Designing a minibinder for a DUF5615 protein

The target is a DUF5615 domain-containing protein from Candidatus Roizmanbacteria.

Target sequence: MLDENIDVRLASYLKNQGFSVSFSPKGIGDQSVIELAQKEKRIFISNDVDFTDTLLYPPKMFFGIIIFRIHPPRLDKLITSLTQLLTKLPSKTIKGKSFLLHENGYILIE

Starting binder: QGVLIPYLEEEEEERQAKLKKVLELMEKLKQGKITAKELVKEFGKIMEKTKSKNVASLLNLPVTVFLMQNGYEKEAARAQKVHQEWAKRQAQ

This is the structural model for those sequences.
Amino acid sequence: MLDENIDVRLASYLKNQGFSVSFSPKGIGDQSVIELAQKEKRIFISNDVDFTDTLLYPPKMFFGIIIFRIHPPRLDKLITSLTQLLTKLPSKTIKGKSFLLHENGYILIE
Amino acid sequence: QGVLIPYLEEEEEERQAKLKKVLELMEKLKQGKITAKELVKEFGKIMEKTKSKNVASLLNLPVTVFLMQNGYEKEAARAQKVHQEWAKRQAQ
Repeated sequence: MLDENIDVRLASYLKNQGFSVSFSPKGIGDQSVIELAQKEKRIFISNDVDFTDTLLYPPKMFFGIIIFRIHPPRLDKLITSLTQLLTKLPSKTIKGKSFLLHENGYILIE
Repeated sequence: QGVLIPYLEEEEEERQAKLKKVLELMEKLKQGKITAKELVKEFGKIMEKTKSKNVASLLNLPVTVFLMQNGYEKEAARAQKVHQEWAKRQAQ
């Protein structure tokens, strides 16, 4: 839960690769961040396992939820796992679904 | 805390067609049919035909990751320059 530095580094890396990234800074609650993703019709990516709770965050209400389960959360491992997912799946397949990303693959959360 | 990235809808067909070409280049490199320098040259040609910023980023990410993971650090840097030059042209 104390991955503020890793979240900033991930956002910076993706911006350097040319992505249009929005990063939710410290001071915004968990629900506000994911609600912004819904409002802006964006794929939500986080290292916070709380977003895997499908009762609190029903996947069908969002445009894709991608949650890392990589410990320790090293930037190179996060980038590799995310790259593999985005290479394999089109956005319409990601929409309305939640994914747990591990070093060696992903699991769809139901 | 979280990161928000764009959801592609209308641009997805462009991405899939070009991603297929990029993945084919990666496979040819693994098979020894082309060099890493040739892969970056062909990537540059694909980028010249790319119109969407989001598609360009989604093509650049797997190329640079693949090259770094396979020990082609010079070619990964060249691929990033290909994307950077493309981005500069789009900003003009």

All structures here are computed, so every effect on binding is a prediction rather than a measurement.

What happens when the binder takes Val3Ala and Tyr7Ser? Val3, in its strand, rests against target Leu10 and Ala11, while loop residue Tyr7 touches target Ile43, Phe63, Ser91, Lys92 and Lys95. The variant is predicted to bind far more weakly than the start. No reliable pose emerges, perhaps because both smaller side chains give up packing surface.

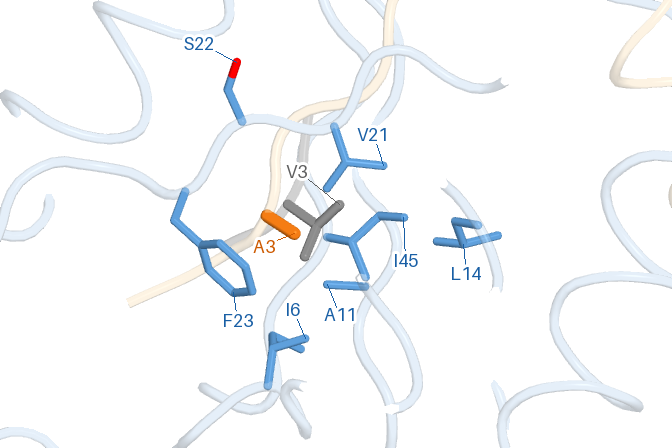
Val3Ala near target Ala11, Leu14 and Ile45, with the old side chain gray, the new one orange and target residues blue. In every panel, a dashed line is a polar contact in that particular model; the text goes by what most predictions agree on, which may be fewer bonds.

How does the starting design respond to Ile5Thr and Leu61Ala? Strand residue Ile5 lies against target Ile43, Ile45 and Leu86, and Leu61, in the third helix, meets target Phe19 and Thr83. The modelled interface deteriorates sharply, leaving the binder's placement uncertain. Either edit could deprive this greasy surface of hydrophobic cover.

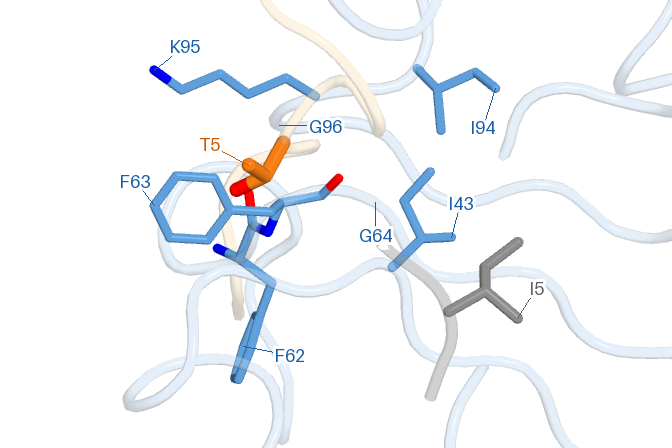
Ile5Thr, overlaid on the earlier pose, with target Ile43 and Phe63.

What about Leu4Met with Asn54Ser? Leu4 pairs its backbone with target Ser22 and nestles among Leu36, Ala37, Arg42 and Phe44; the binder's Asn54, in the third helix, only grazes target Ser20. This pair is predicted to bind much worse, with no dependable contacts to inspect. Flexible methionine may fit less snugly than leucine, although the step does not separate the edits.

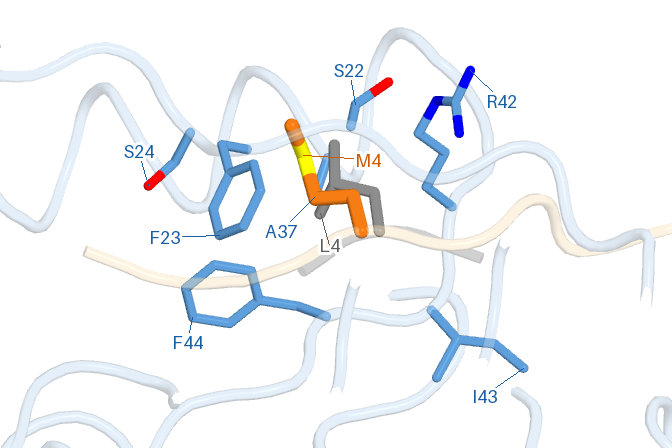
Leu4Met among target Ser22, Ala37, Arg42 and Phe44.

Where do Leu58Val and Leu61Thr take the design? Both leucines reach from the third helix to target Phe19. The variant underperforms badly in silico and finds no convincing pose. Short, beta-branched residues may reach the ring poorly, and they generally suit helices less well.

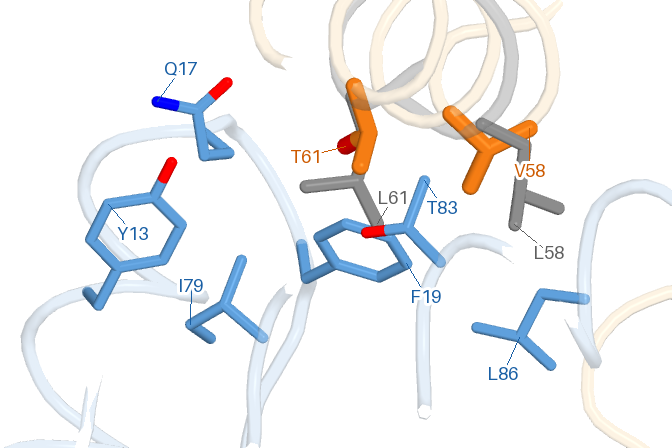
Leu58Val and Leu61Thr, overlaid on the earlier pose, near target Phe19, Thr83 and Leu86.

What do Ser57Thr and Asn60Arg do on the same helix? Ser57 hydrogen-bonds to the target backbone at Gln17, Gly18 and Phe19, and Asn60 bonds to target Gln17. Together the edits are predicted to be very harmful. The pose becomes uncertain, possibly because these close polar contacts leave little room for larger groups.

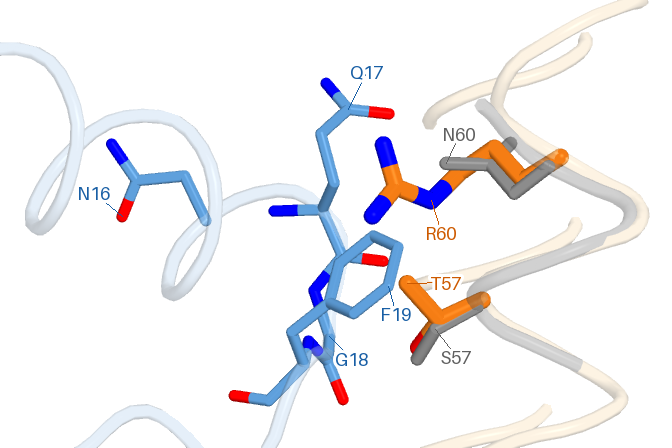
Ser57Thr and Asn60Arg, overlaid on the earlier pose, beside target Gln17, Gly18 and Phe19.

And if Asn60Arg comes with Ile5Lys? This changes a partner of target Gln17 along with the strand residue touching target Ile43, Ile45 and Leu86. Predicted binding is far weaker, and no clear pose forms. Burying lysine's charge among hydrophobic residues is a plausible cost, though the arginine may contribute.

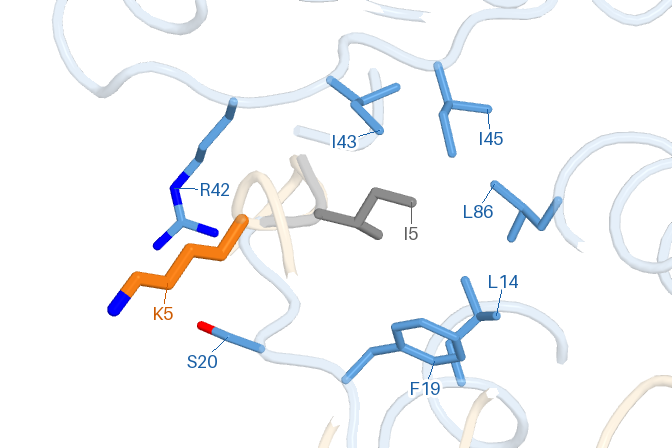
Ile5Lys among target Phe19, Ile43, Ile45 and Leu86.

How do Leu4Glu and Leu58Val fare? Leu4 occupies the patch around target Leu36 and Phe44, and Leu58 touches target Phe19. The modelled interface deteriorates severely and the new contacts cannot be assigned. Even with target Arg42 nearby, the patch may be too nonpolar for glutamate.

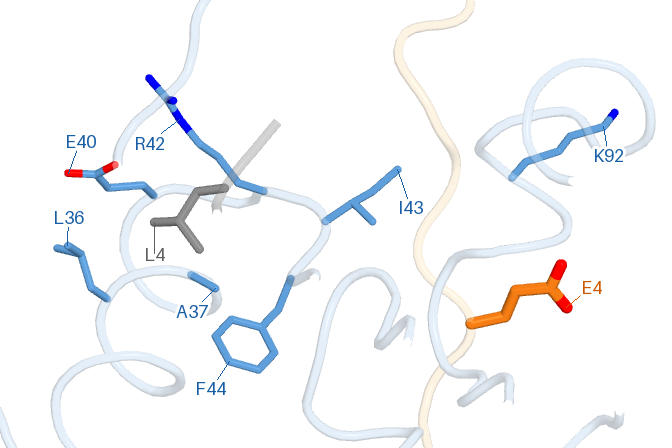
Leu4Glu, overlaid on the earlier pose, near target Leu36, Arg42 and Phe44.

What follows from Pro6Asn and Val65Ile? Pro6, on the strand, brushes target Ser20 and Ile43, while Val65, in the third helix, leans on target Thr83. The variant is predicted to bind far worse and lacks a trustworthy pose. Losing proline's rigidity or crowding Thr83 might matter, but the contacts do not explain so large a drop.

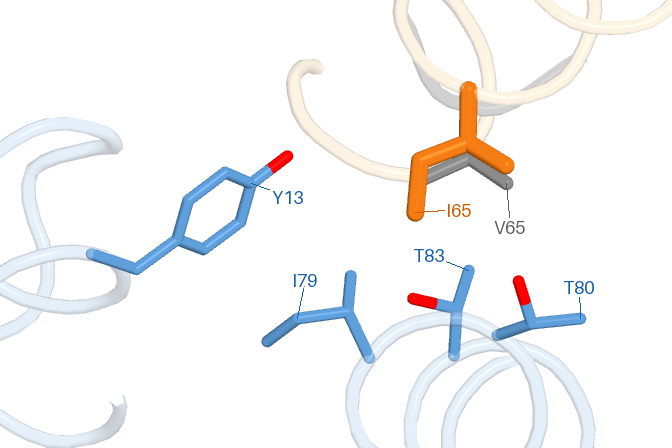
Val65Ile, overlaid on the earlier pose, near target Ile79, Thr80 and Thr83.

What is the effect of Tyr7Pro with Arg15Leu? Tyr7 lies against target Ile43, Phe63 and nearby lysines; Arg15, in the first helix, hydrogen-bonds to the target backbone at Leu86 and Leu89. The step is predicted to be strongly harmful, with no settled pose. Proline probably cannot replace the aromatic packing, and leucine's side chain cannot donate a hydrogen bond.

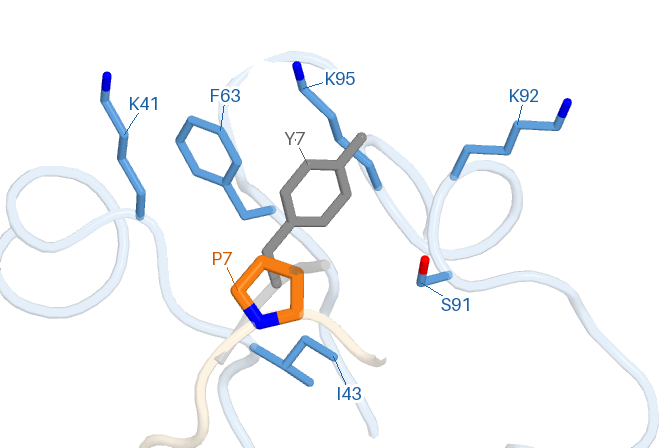
Tyr7Pro beside target Ile43, Phe63, Lys92 and Lys95.

How do Gln1Gly and Gln80Asn compare with the start? Gln1 rests on target Lys26 and bonds through its backbone to target Ser46; Gln80, in the fourth helix, skims target Gln17. This variant is predicted to bind more tightly and becomes the current lead. Gly1 gives up the Lys26 contact, keeps the Ser46 bond and adds a backbone bond to target Asp30, while Leu4's backbone gains one to target Arg42. Asn80 stays peripheral. Glycine's flexibility may let the terminus settle closer, though neither edit is tested alone.

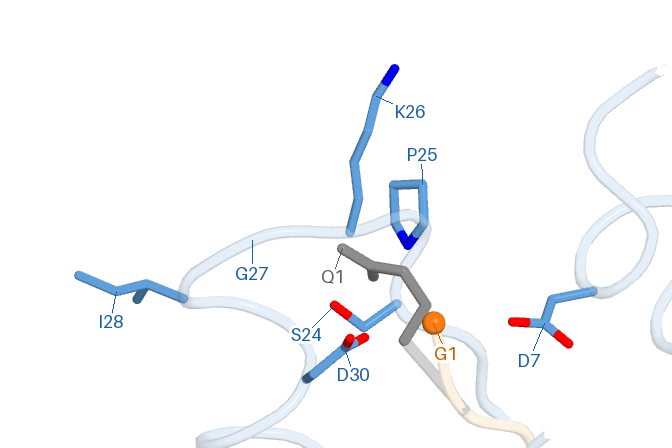
Gln1Gly near target Ser24, Lys26 and Asp30.

What happens when this lead takes Leu19Arg and Leu58Phe? Leu19, in the first helix, contacts target Thr87, and Leu58 meets target Phe19. The pair greatly underperforms in silico, with no reliable placement. Arginine may disturb a packing site, or phenylalanine may fit poorly; the two effects cannot be separated.

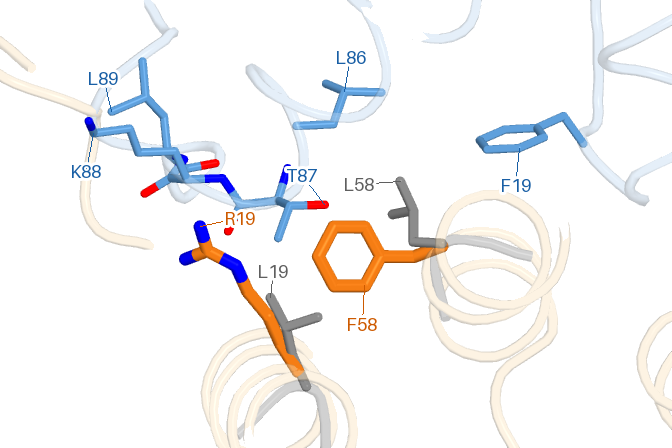
Leu19Arg and Leu58Phe, overlaid on the earlier pose, near target Phe19, Leu86 and Thr87.

What of Arg15Tyr and Pro62Ala? Arg15 bonds to the backbone of target Leu86 and Leu89, while Pro62, in the third helix, now only grazes target Thr83 and Thr87. The modelled interface improves, and both edits join the current lead. Tyr15 keeps the Leu86 bond and Leu61 gains contact with target Leu14, although binder Ile5 and Leu23 lose their packing against Leu86 and Thr87, respectively. Tyrosine may preserve enough of arginine's role while alanine regularizes the helix.

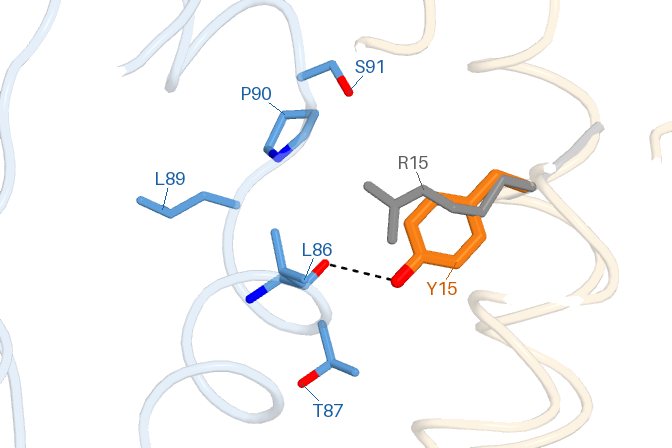
Arg15Tyr beside target Leu86, Leu89 and Pro90.

How does the new lead handle Tyr15Asp and Leu61Lys? Tyr15 bonds to the backbone of target Leu86, and Leu61 touches target Leu14, Phe19 and Thr83. The variant is predicted to bind much more weakly, and its pose is unresolved. Charged aspartate cannot donate to a backbone carbonyl, and lysine likely suits the hydrophobic site poorly.

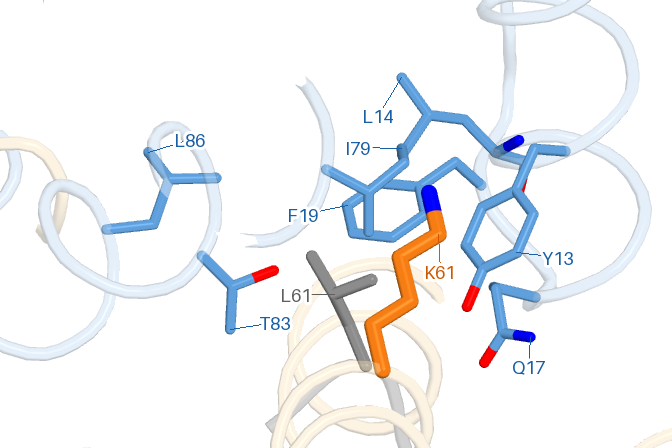
Leu61Lys, overlaid on the earlier pose, among target Leu14, Phe19 and Thr83.

What comes of Leu4His with Gln16Lys? Leu4 sits against target Leu36, Ala37 and Phe44, while Gln16, in the first helix, hardly reaches target Pro90. Predicted binding is far worse. His4 keeps leucine's contacts and adds hydrogen bonds to target Ser24 and the Val33 backbone; Lys16 makes no lasting contact. Binder Tyr7 gains target Lys92, but both Ile5 and Tyr7 lose packing against target Ile43, and binder Glu12 loses a bond to target Ser91. The added bonds apparently do not repay those losses or the burial of a polar ring.

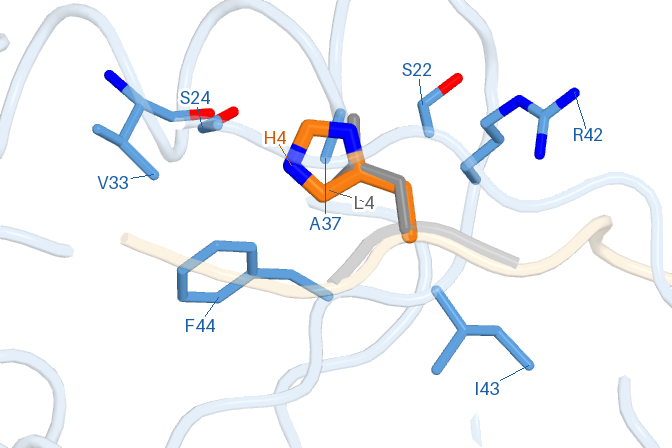
Leu4His among target Ser24, Val33, Ala37 and Phe44.

How about Leu4Ile and Leu8Asn? Leu4 fills the site by target Phe44, and loop residue Leu8 bonds through its backbone to target Ser91. The combination is predicted to be highly harmful and yields no credible pose. Position 4 may need leucine's shape as well as its greasiness, though the loop edit could also be responsible.

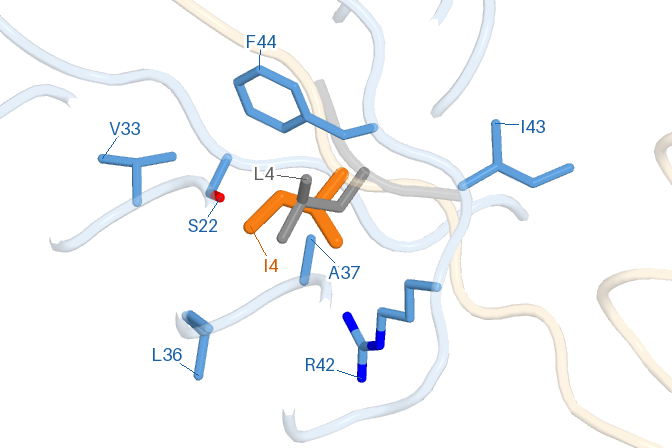
Leu4Ile among target Val33, Leu36, Ala37 and Phe44.

What do Tyr15Val and Leu61Arg bring? Tyr15 supplies a bond to target Leu86, and Leu61 covers target Leu14, Phe19 and Thr83. The modelled interface deteriorates greatly, with no dependable arrangement of the chains. A lost hydrogen-bond donor and a charge in a nonpolar site are both likely costs.

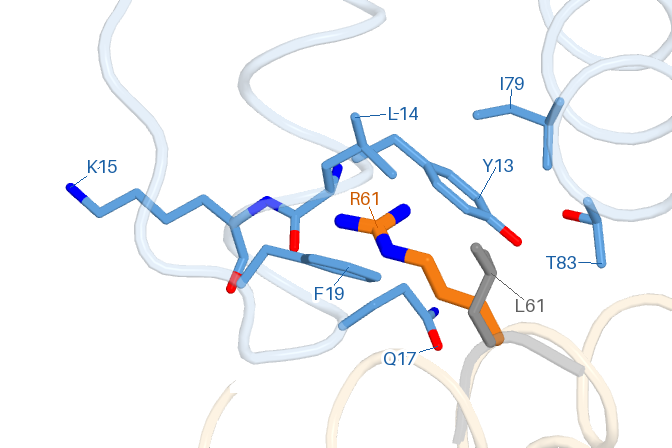
Leu61Arg, overlaid on the earlier pose, near target Leu14, Phe19 and Thr83.

Where do Leu58Tyr and Glu75Asp leave the design? Leu58 now touches target Phe19 and Leu86, while Glu75, in the fourth helix, has no consistent target partner. The variant outperforms the current lead in silico, and both edits are kept. Tyr58 retains both partners and Asp75 still has none. Binder Gln69 gains packing against target Thr80, while Ile5 loses it against target Ile43. The aromatic ring may fill its site more fully, but the contacts do not establish the cause.

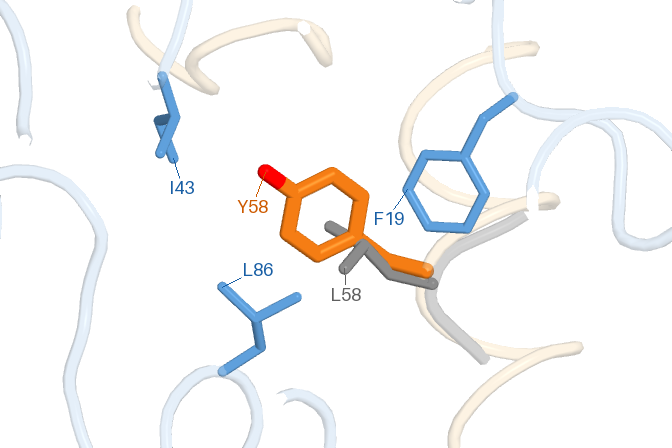
Leu58Tyr beside target Phe19, Ile43 and Leu86.

This design is the best overall and is predicted to bind far better than the start. It carries Gln1Gly, Arg15Tyr, Leu58Tyr, Pro62Ala, Glu75Asp and Gln80Asn.

Final binder: GGVLIPYLEEEEEEYQAKLKKVLELMEKLKQGKITAKELVKEFGKIMEKTKSKNVASYLNLAVTVFLMQNGYEKDAARANKVHQEWAKRQAQ

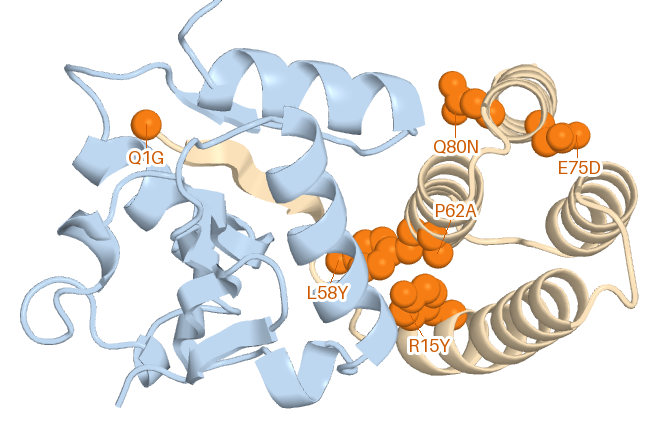
The final complex, with the target pale blue, the binder pale orange and side chains that differ from the start as orange spheres.

The predictions favor a binder whose strand, at positions 2 to 5, pairs with the target backbone at Ser22, Ser24, Ile43 and Ile45. Its preferred side chains are hydrophobic: Val3 against target Leu10 and Ala11, Leu4 against target Leu36 and Phe44, and Ile5 against target Phe19 and Ile45. A flexible Gly1 precedes the strand, and aromatic Tyr7 covers target Ile43 and Phe63 beyond it.

On the helices, they favor Leu61 and a bulky tyrosine or leucine at 58 around target Phe19, Leu19 and Val65 against target Thr87 and Thr83, and compact polar Ser57 and Asn60 along target Gln17 to Phe19. Position 15 appears to want a long hydrogen-bond donor reaching the backbone of target Leu86, while binder Glu12 bonds to target Ser91.

They disfavor charges at binder positions 4, 5 and 61, shrinking the main packing residues, and even conservative replacements of Leu4. Because every edit comes paired with another, these preferences are inferences, best supported at positions 4 and 61, where several different replacements agree.